An arginine on a strand of the target, a YCII-related domain-containing protein, offered a binder both a charged side chain and backbone groups for hydrogen bonding. Helices and loops added a mix of nonpolar and polar surfaces to the site. All structures and outcomes here were computed, and none was tested experimentally.

Target sequence: MTEYLYRIQPTRPEMLSDGGTPRENKIIQAHFDYLEALAADGTVTLAGRTLNADPTAFGIVLLNADEASARSIVDNDPAVVQGVMRAELFPFRTALRGAT

Starting minibinder, 93 residues: MESNEELLRRIRNMSNEELKDFMAELLIEALEEAGLRDTEDEDEANEAFKKYIKEKYPGSPEVTFLLFSTINIGPVPYSRVFKLAREKLRRRQ

This is the structural model for those sequences.
Amino acid sequence: MTEYLYRIQPTRPEMLSDGGTPRENKIIQAHFDYLEALAADGTVTLAGRTLNADPTAFGIVLLNADEASARSIVDNDPAVVQGVMRAELFPFRTALRGAT
Amino acid sequence: MESNEELLRRIRNMSNEELKDFMAELLIEALEEAGLRDTEDEDEANEAFKKYIKEKYPGSPEVTFLLFSTINIGPVPYSRVFKLAREKLRRRQ
Repeated sequence: MTEYLYRIQPTRPEMLSDGGTPRENKIIQAHFDYLEALAADGTVTLAGRTLNADPTAFGIVLLNADEASARSIVDNDPAVVQGVMRAELFPFRTALRGAT
Repeated sequence: MESNEELLRRIRNMSNEELKDFMAELLIEALEEAGLRDTEDEDEANEAFKKYIKEKYPGSPEVTFLLFSTINIGPVPYSRVFKLAREKLRRRQ
């Protein structure tokens, strides 16, 4: 099974400095629900974002998927489809996981 | 009074459930100030929320950014904050 890193950022930076529009809020909820469902079935293994308080903030999603599936997942994300987020997809290898 | 740096550190150290609760309480404050305690209009509530956040933290672009990023890029989408705020208000009645 291969891994992909999906990195996301807002297309409108004012969403983070001034808050989302009603349209953006609905799309962001759909986006979160989409990722949550993929996490429940094990396709998303981690989702998170940076906590820096400036416009360079970004989110990441780790995907347990092959290339075709990873591309489809990104392209069907409601936030990407509706242009609220832009996305980058990278082949990825987890080198270490911390002890529990 | 908590400084902006203390607040940023506190938010960064919250669990996702604590953060959802914090944001819902902040939304309740916004609704009460706006006279919208009983609103079922999620969009109206969000407009009051955005205004309240900017008024409450006027010299703190970092605090404002972190609060808006919490509901717009995660981990707690605004619609879930609104749902929790409505549940909390119902329990208080």

That arginine, the target's R49, initially hydrogen-bonded to binder residues S69, T70 and G74. Each variant was made from the baseline, meaning the best design up to that point.

## Loop proline 77

With P77L, predicted affinity fell sharply. Like the proline, leucine lay against the target's Q29 and F32, but binder I73 lost contact with target P10, and binder S79 with target Q29. Proline's rigid ring may have kept this loop in shape.

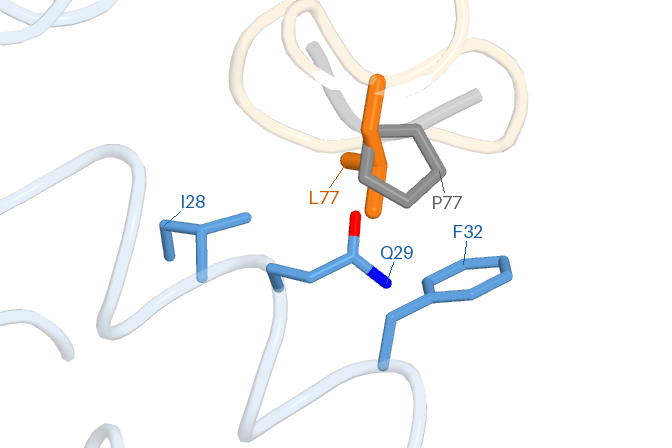
P77L beside target I28, Q29 and F32, with the old side chain gray, the new one orange and target residues blue. Dashes in these pictures mark polar contacts in a single prediction; the description keeps to bonds found in a majority of the models.

## Positions 43 and 69

Pairing D43Y in helix 3 with S69T in helix 4 made predicted affinity fall steeply. Tyrosine still touched target K26 but could not keep the salt bridge, and threonine lost serine's hydrogen bond to target R49. Either loss could have mattered.

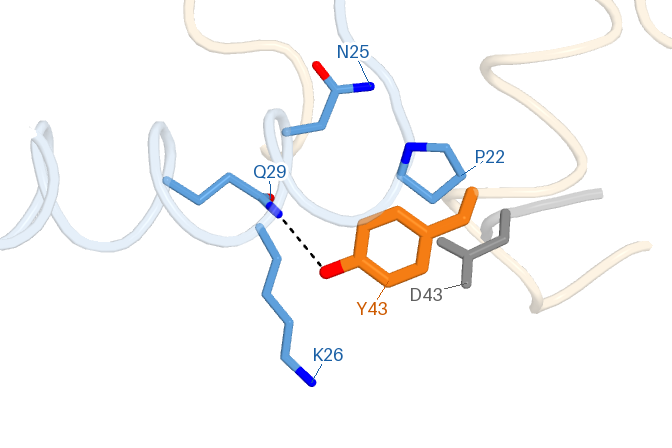
D43Y with target P22, N25, K26 and Q29.

## Serine at 70

T70S left predicted affinity essentially unchanged. Both side chains offered a hydroxyl from helix 4 to target R49, so threonine's methyl group appeared dispensable. The starting design remained the baseline.

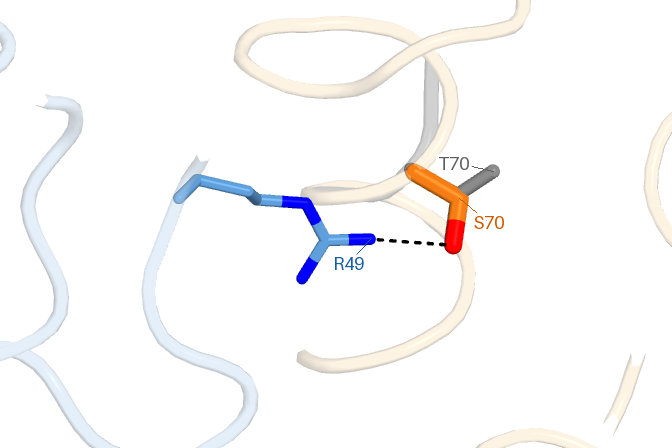
T70S next to target R49.

## Tyrosine at 72

After N72Y, also in helix 4, predicted affinity rose. Asparagine had touched target M15 and hydrogen-bonded to G20 and N25, whereas tyrosine rested against all three and G19. Broader coverage probably suited this patch, and the variant became the baseline.

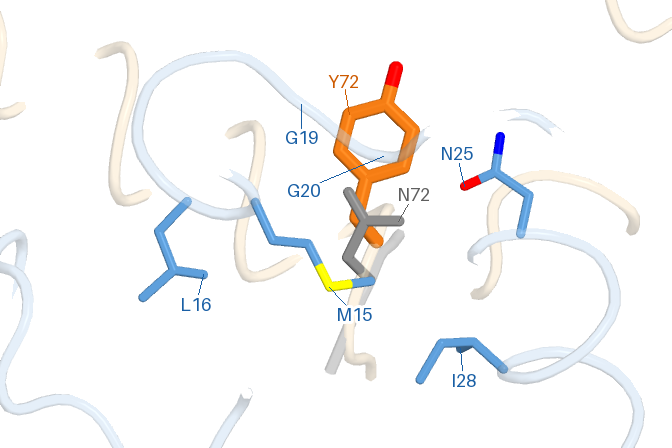
N72Y among target M15, G19, G20 and N25.

## Positions 43, 72 and 75

D43I, Y72N and P75I came together, and predicted affinity fell a long way. The isoleucines kept the existing contacts with target P22 and R49, respectively, but the restored asparagine reached only target M15. Binder G74 also lost its backbone hydrogen bond to target R49. Removing the tyrosine plausibly explained part of the fall.

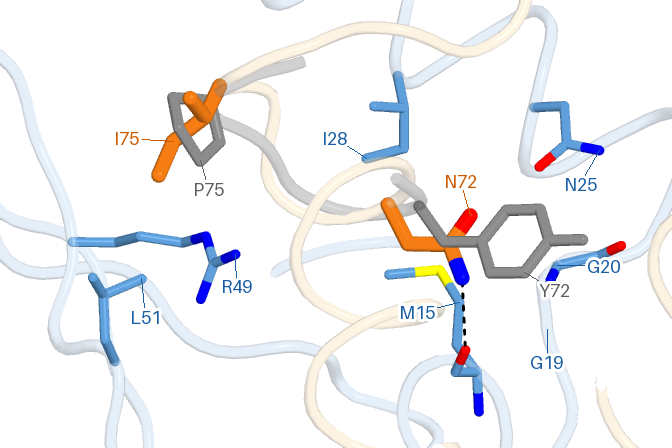
Y72N and P75I with target M15, N25 and R49.

## Loop glycine 74

When G74F was tried, predicted affinity fell. Phenylalanine kept the backbone hydrogen bond to target R49 and added packing against H31, F32, L35, G48 and R49, while binder Y72 lost target M15. The contacts did not clearly explain the result.

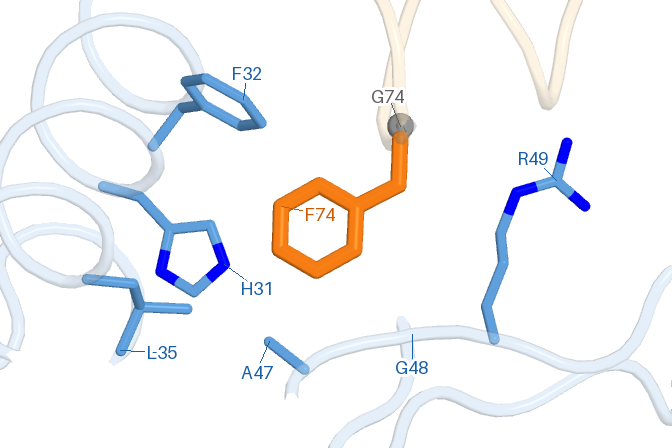
G74F near target H31, F32, L35 and R49.

## Positions 70, 73 and 74

The next variant combined T70S, I73L and G74F, and predicted affinity rose. Position 70 still only grazed target R49. In helix 4, residue 73 kept target L16 and traded P10 for R49, A57 and F58. The phenylalanine now reached the target's strand residues I8, A47 and V61, alongside F32 and L35.

Since G74F alone had hurt and T70S had been neutral, leucine may have let the ring settle better into this nonpolar pocket, although I73L was never tested alone. All three edits entered the baseline.

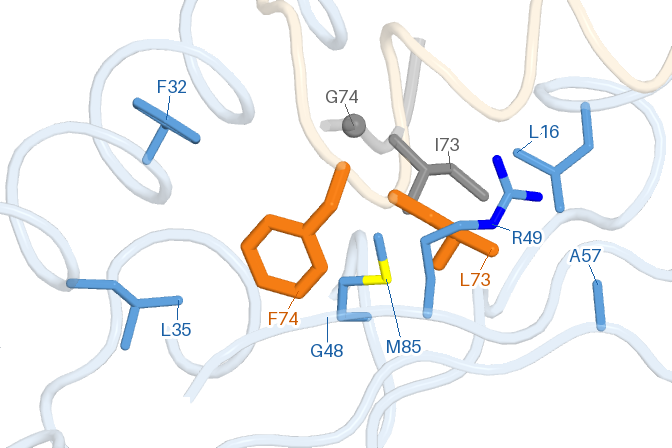
I73L and G74F with target L16, F32, L35, R49 and A57.

## Positions 43 and 68

D43Y with F68L brought a large fall in predicted affinity. The salt bridge to target K26 disappeared again. In helix 4, phenylalanine had spanned the target from L16 to G19, but leucine covered only D18 and G19. Lost charge pairing and reduced coverage were both plausible causes.

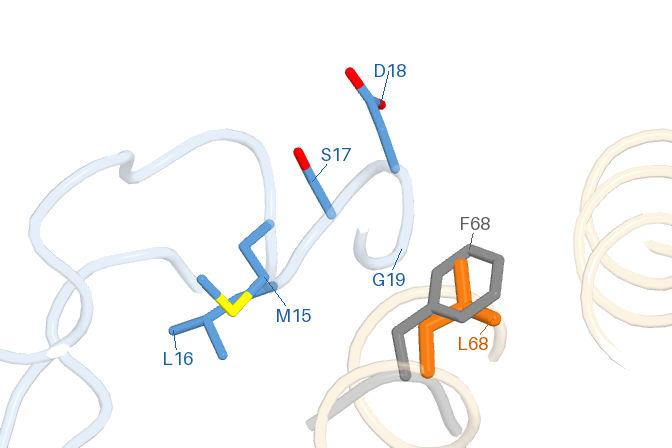
F68L along target residues M15 through G19.

## Positions 50, 79 and 80

Under K50R, S79N and R80M, predicted affinity fell heavily. In helix 3, residue 50 switched its hydrogen bond from the backbone of target G20 to that of D18. In helix 5, residue 79 lost its hydrogen bond to target Q29, and methionine gave up arginine's contact with target F32 and salt bridges to D33 and E36. No single edit could be blamed.

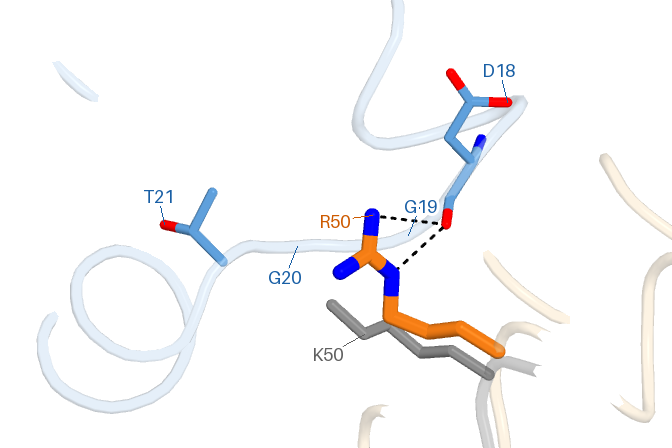
K50R beside target D18, G19, G20 and T21.

## Glycine at 79

S79G caused predicted affinity to fall. Serine had both touched and hydrogen-bonded to target Q29, which glycine hardly reached. Glycine's flexibility may also have loosened helix 5.

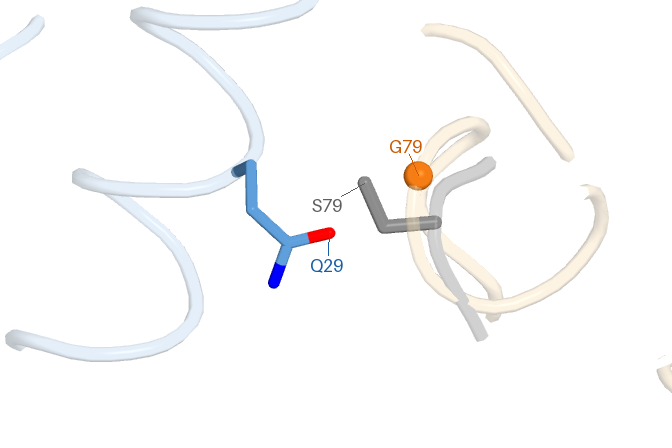
S79G next to target Q29.

## Positions 65 and 72

With F65V and Y72I, both in helix 4, predicted affinity rose. Valine kept target L16, A53 and D54 but shed S17, P55 and A57. Isoleucine gave up the hydrogen bonds that tyrosine by then made to target G20 and N25, and sat against M15, L16 and I28. An aliphatic side chain may have matched that nonpolar trio better, though neither edit was isolated. Elsewhere, binder N46 regained a hydrogen bond to target G20. Both edits were carried forward.

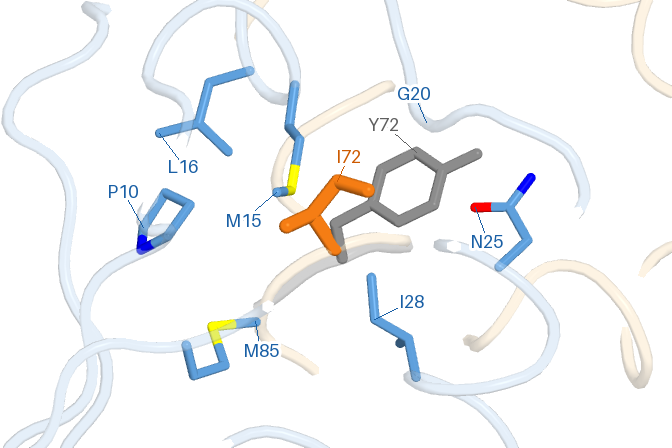
Y72I among target M15, L16, N25 and I28.

## Phenylalanine at 80

R80F followed, and predicted affinity fell. The ring preserved contact with target F32 but could not form arginine's salt bridges to D33 and E36. That acidic stretch of target helix apparently preferred a positive partner.

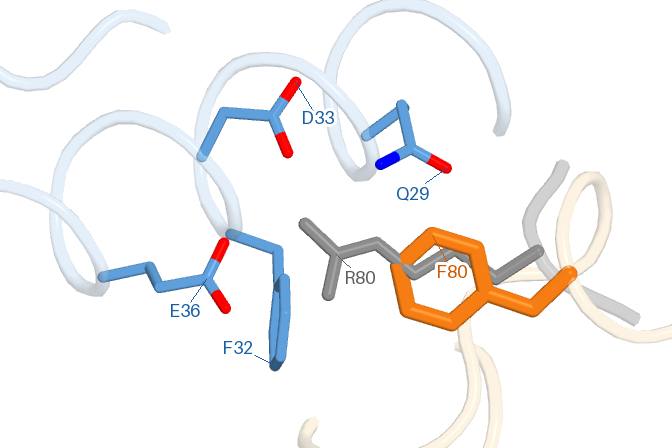
R80F with target F32, D33 and E36.

## Positions 8 and 73

For L8Y plus L73V, the fall in predicted affinity was steep. In helix 1, tyrosine gained a hydrogen bond to the backbone of target L51, while binder R12 lost its own. Valine kept target R49 but lost A57, F58 and M85, suggesting that it was too short, although L8Y may have contributed.

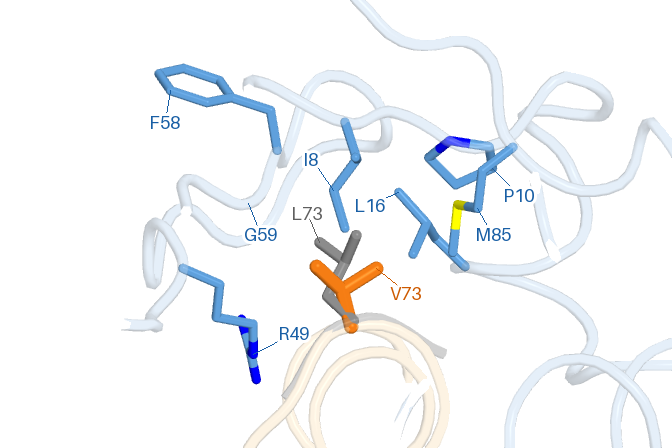
L73V near target R49, F58 and M85.

## Alanine at 74

F74A alone made predicted affinity fall sharply. Alanine retained the backbone hydrogen bond to target R49 and contact with F32, but no longer packed against I8, L35, A47, G48 or R49. Emptying the pocket was the likely cost.

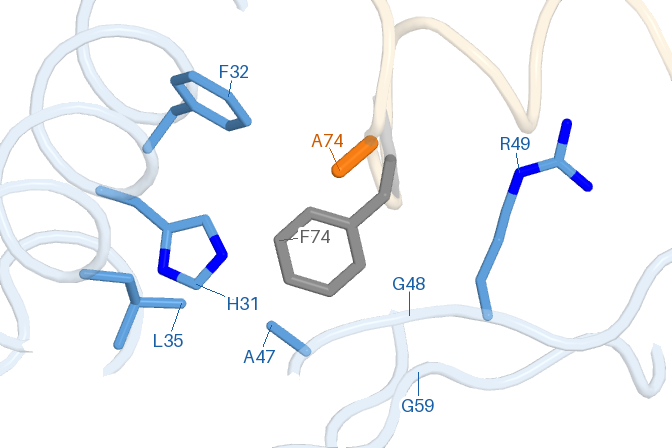
F74A with target F32, L35, A47, G48 and R49.

## Positions 46 and 74

N46K and F74Y were paired, and predicted affinity fell far below the baseline. Previously, the helix 3 asparagine had hydrogen-bonded to target G20 and N25, and phenylalanine had filled the pocket. The variant could not be placed reliably on the target, so its contacts were unknown. A buried hydroxyl or an overlong lysine could only be guessed at as the cause.

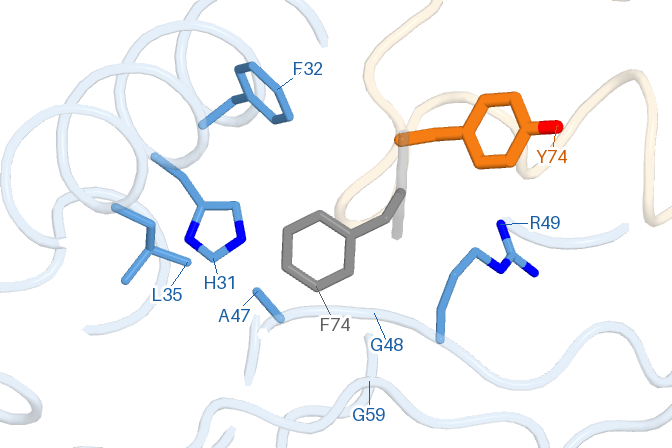
F74Y with target H31, F32, L35 and R49.

## Positions 68, 73 and 75

Combining F68Y, L73I and P75Y produced a large fall in predicted affinity. Residue 68 kept its contacts, residue 73 lost target M85, and loop residue 75 went from grazing target F32 to lying against R49. Neighbouring binder F74 lost its contact with target F32 and its backbone hydrogen bond to R49, hinting that the loop had shifted.

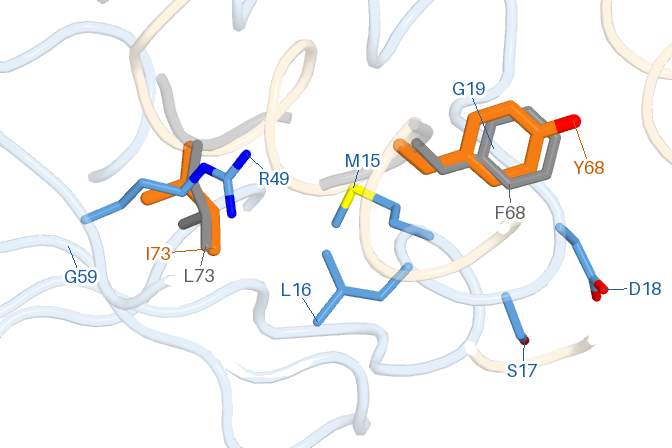
L73I and F68Y with target L16, S17, D18, G19 and R49.

## What this target wanted

The best design carried F65V, T70S, N72I, I73L and G74F, and its predicted affinity stood far above that of the start, with a confidently modelled interface.

Final sequence: MESNEELLRRIRNMSNEELKDFMAELLIEALEEAGLRDTEDEDEANEAFKKYIKEKYPGSPEVTVLLFSSIILFPVPYSRVFKLAREKLRRRQ

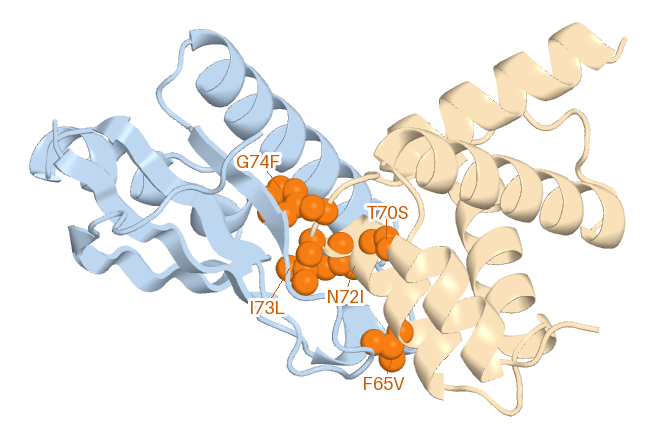
The final complex, with the target pale blue, the binder pale orange and side chains that differ from the start as orange spheres.

The predictions favored a nonpolar core at binder positions 72 to 74: isoleucine against target M15, L16 and I28, leucine reaching A57, F58 and M85, and phenylalanine in the pocket lined by I8, F32, L35 and A47. That ring helped only in designs that also carried L73 and S70. Nearby, binder F68 covered target L16 through G19, a compact valine sufficed at 65, and either serine or threonine served at 70.

Around the core, the favored design kept its polar partners. Binder S69 and the F74 backbone hydrogen-bonded to target R49, binder N46 and K50 to target G20, and binder S79 touched target Q29. Charges were complementary, with binder D43, K54 and R80 meeting target K26, D18 and the D33/E36 pair, respectively.

Single edits argued against leucine in place of P77, alanine at 74, glycine at 79 and phenylalanine in place of R80. Less directly, through combined edits, the predictions also disfavored removing the charge at 43, shrinking 68 or 73, and putting tyrosine at 74 or 75.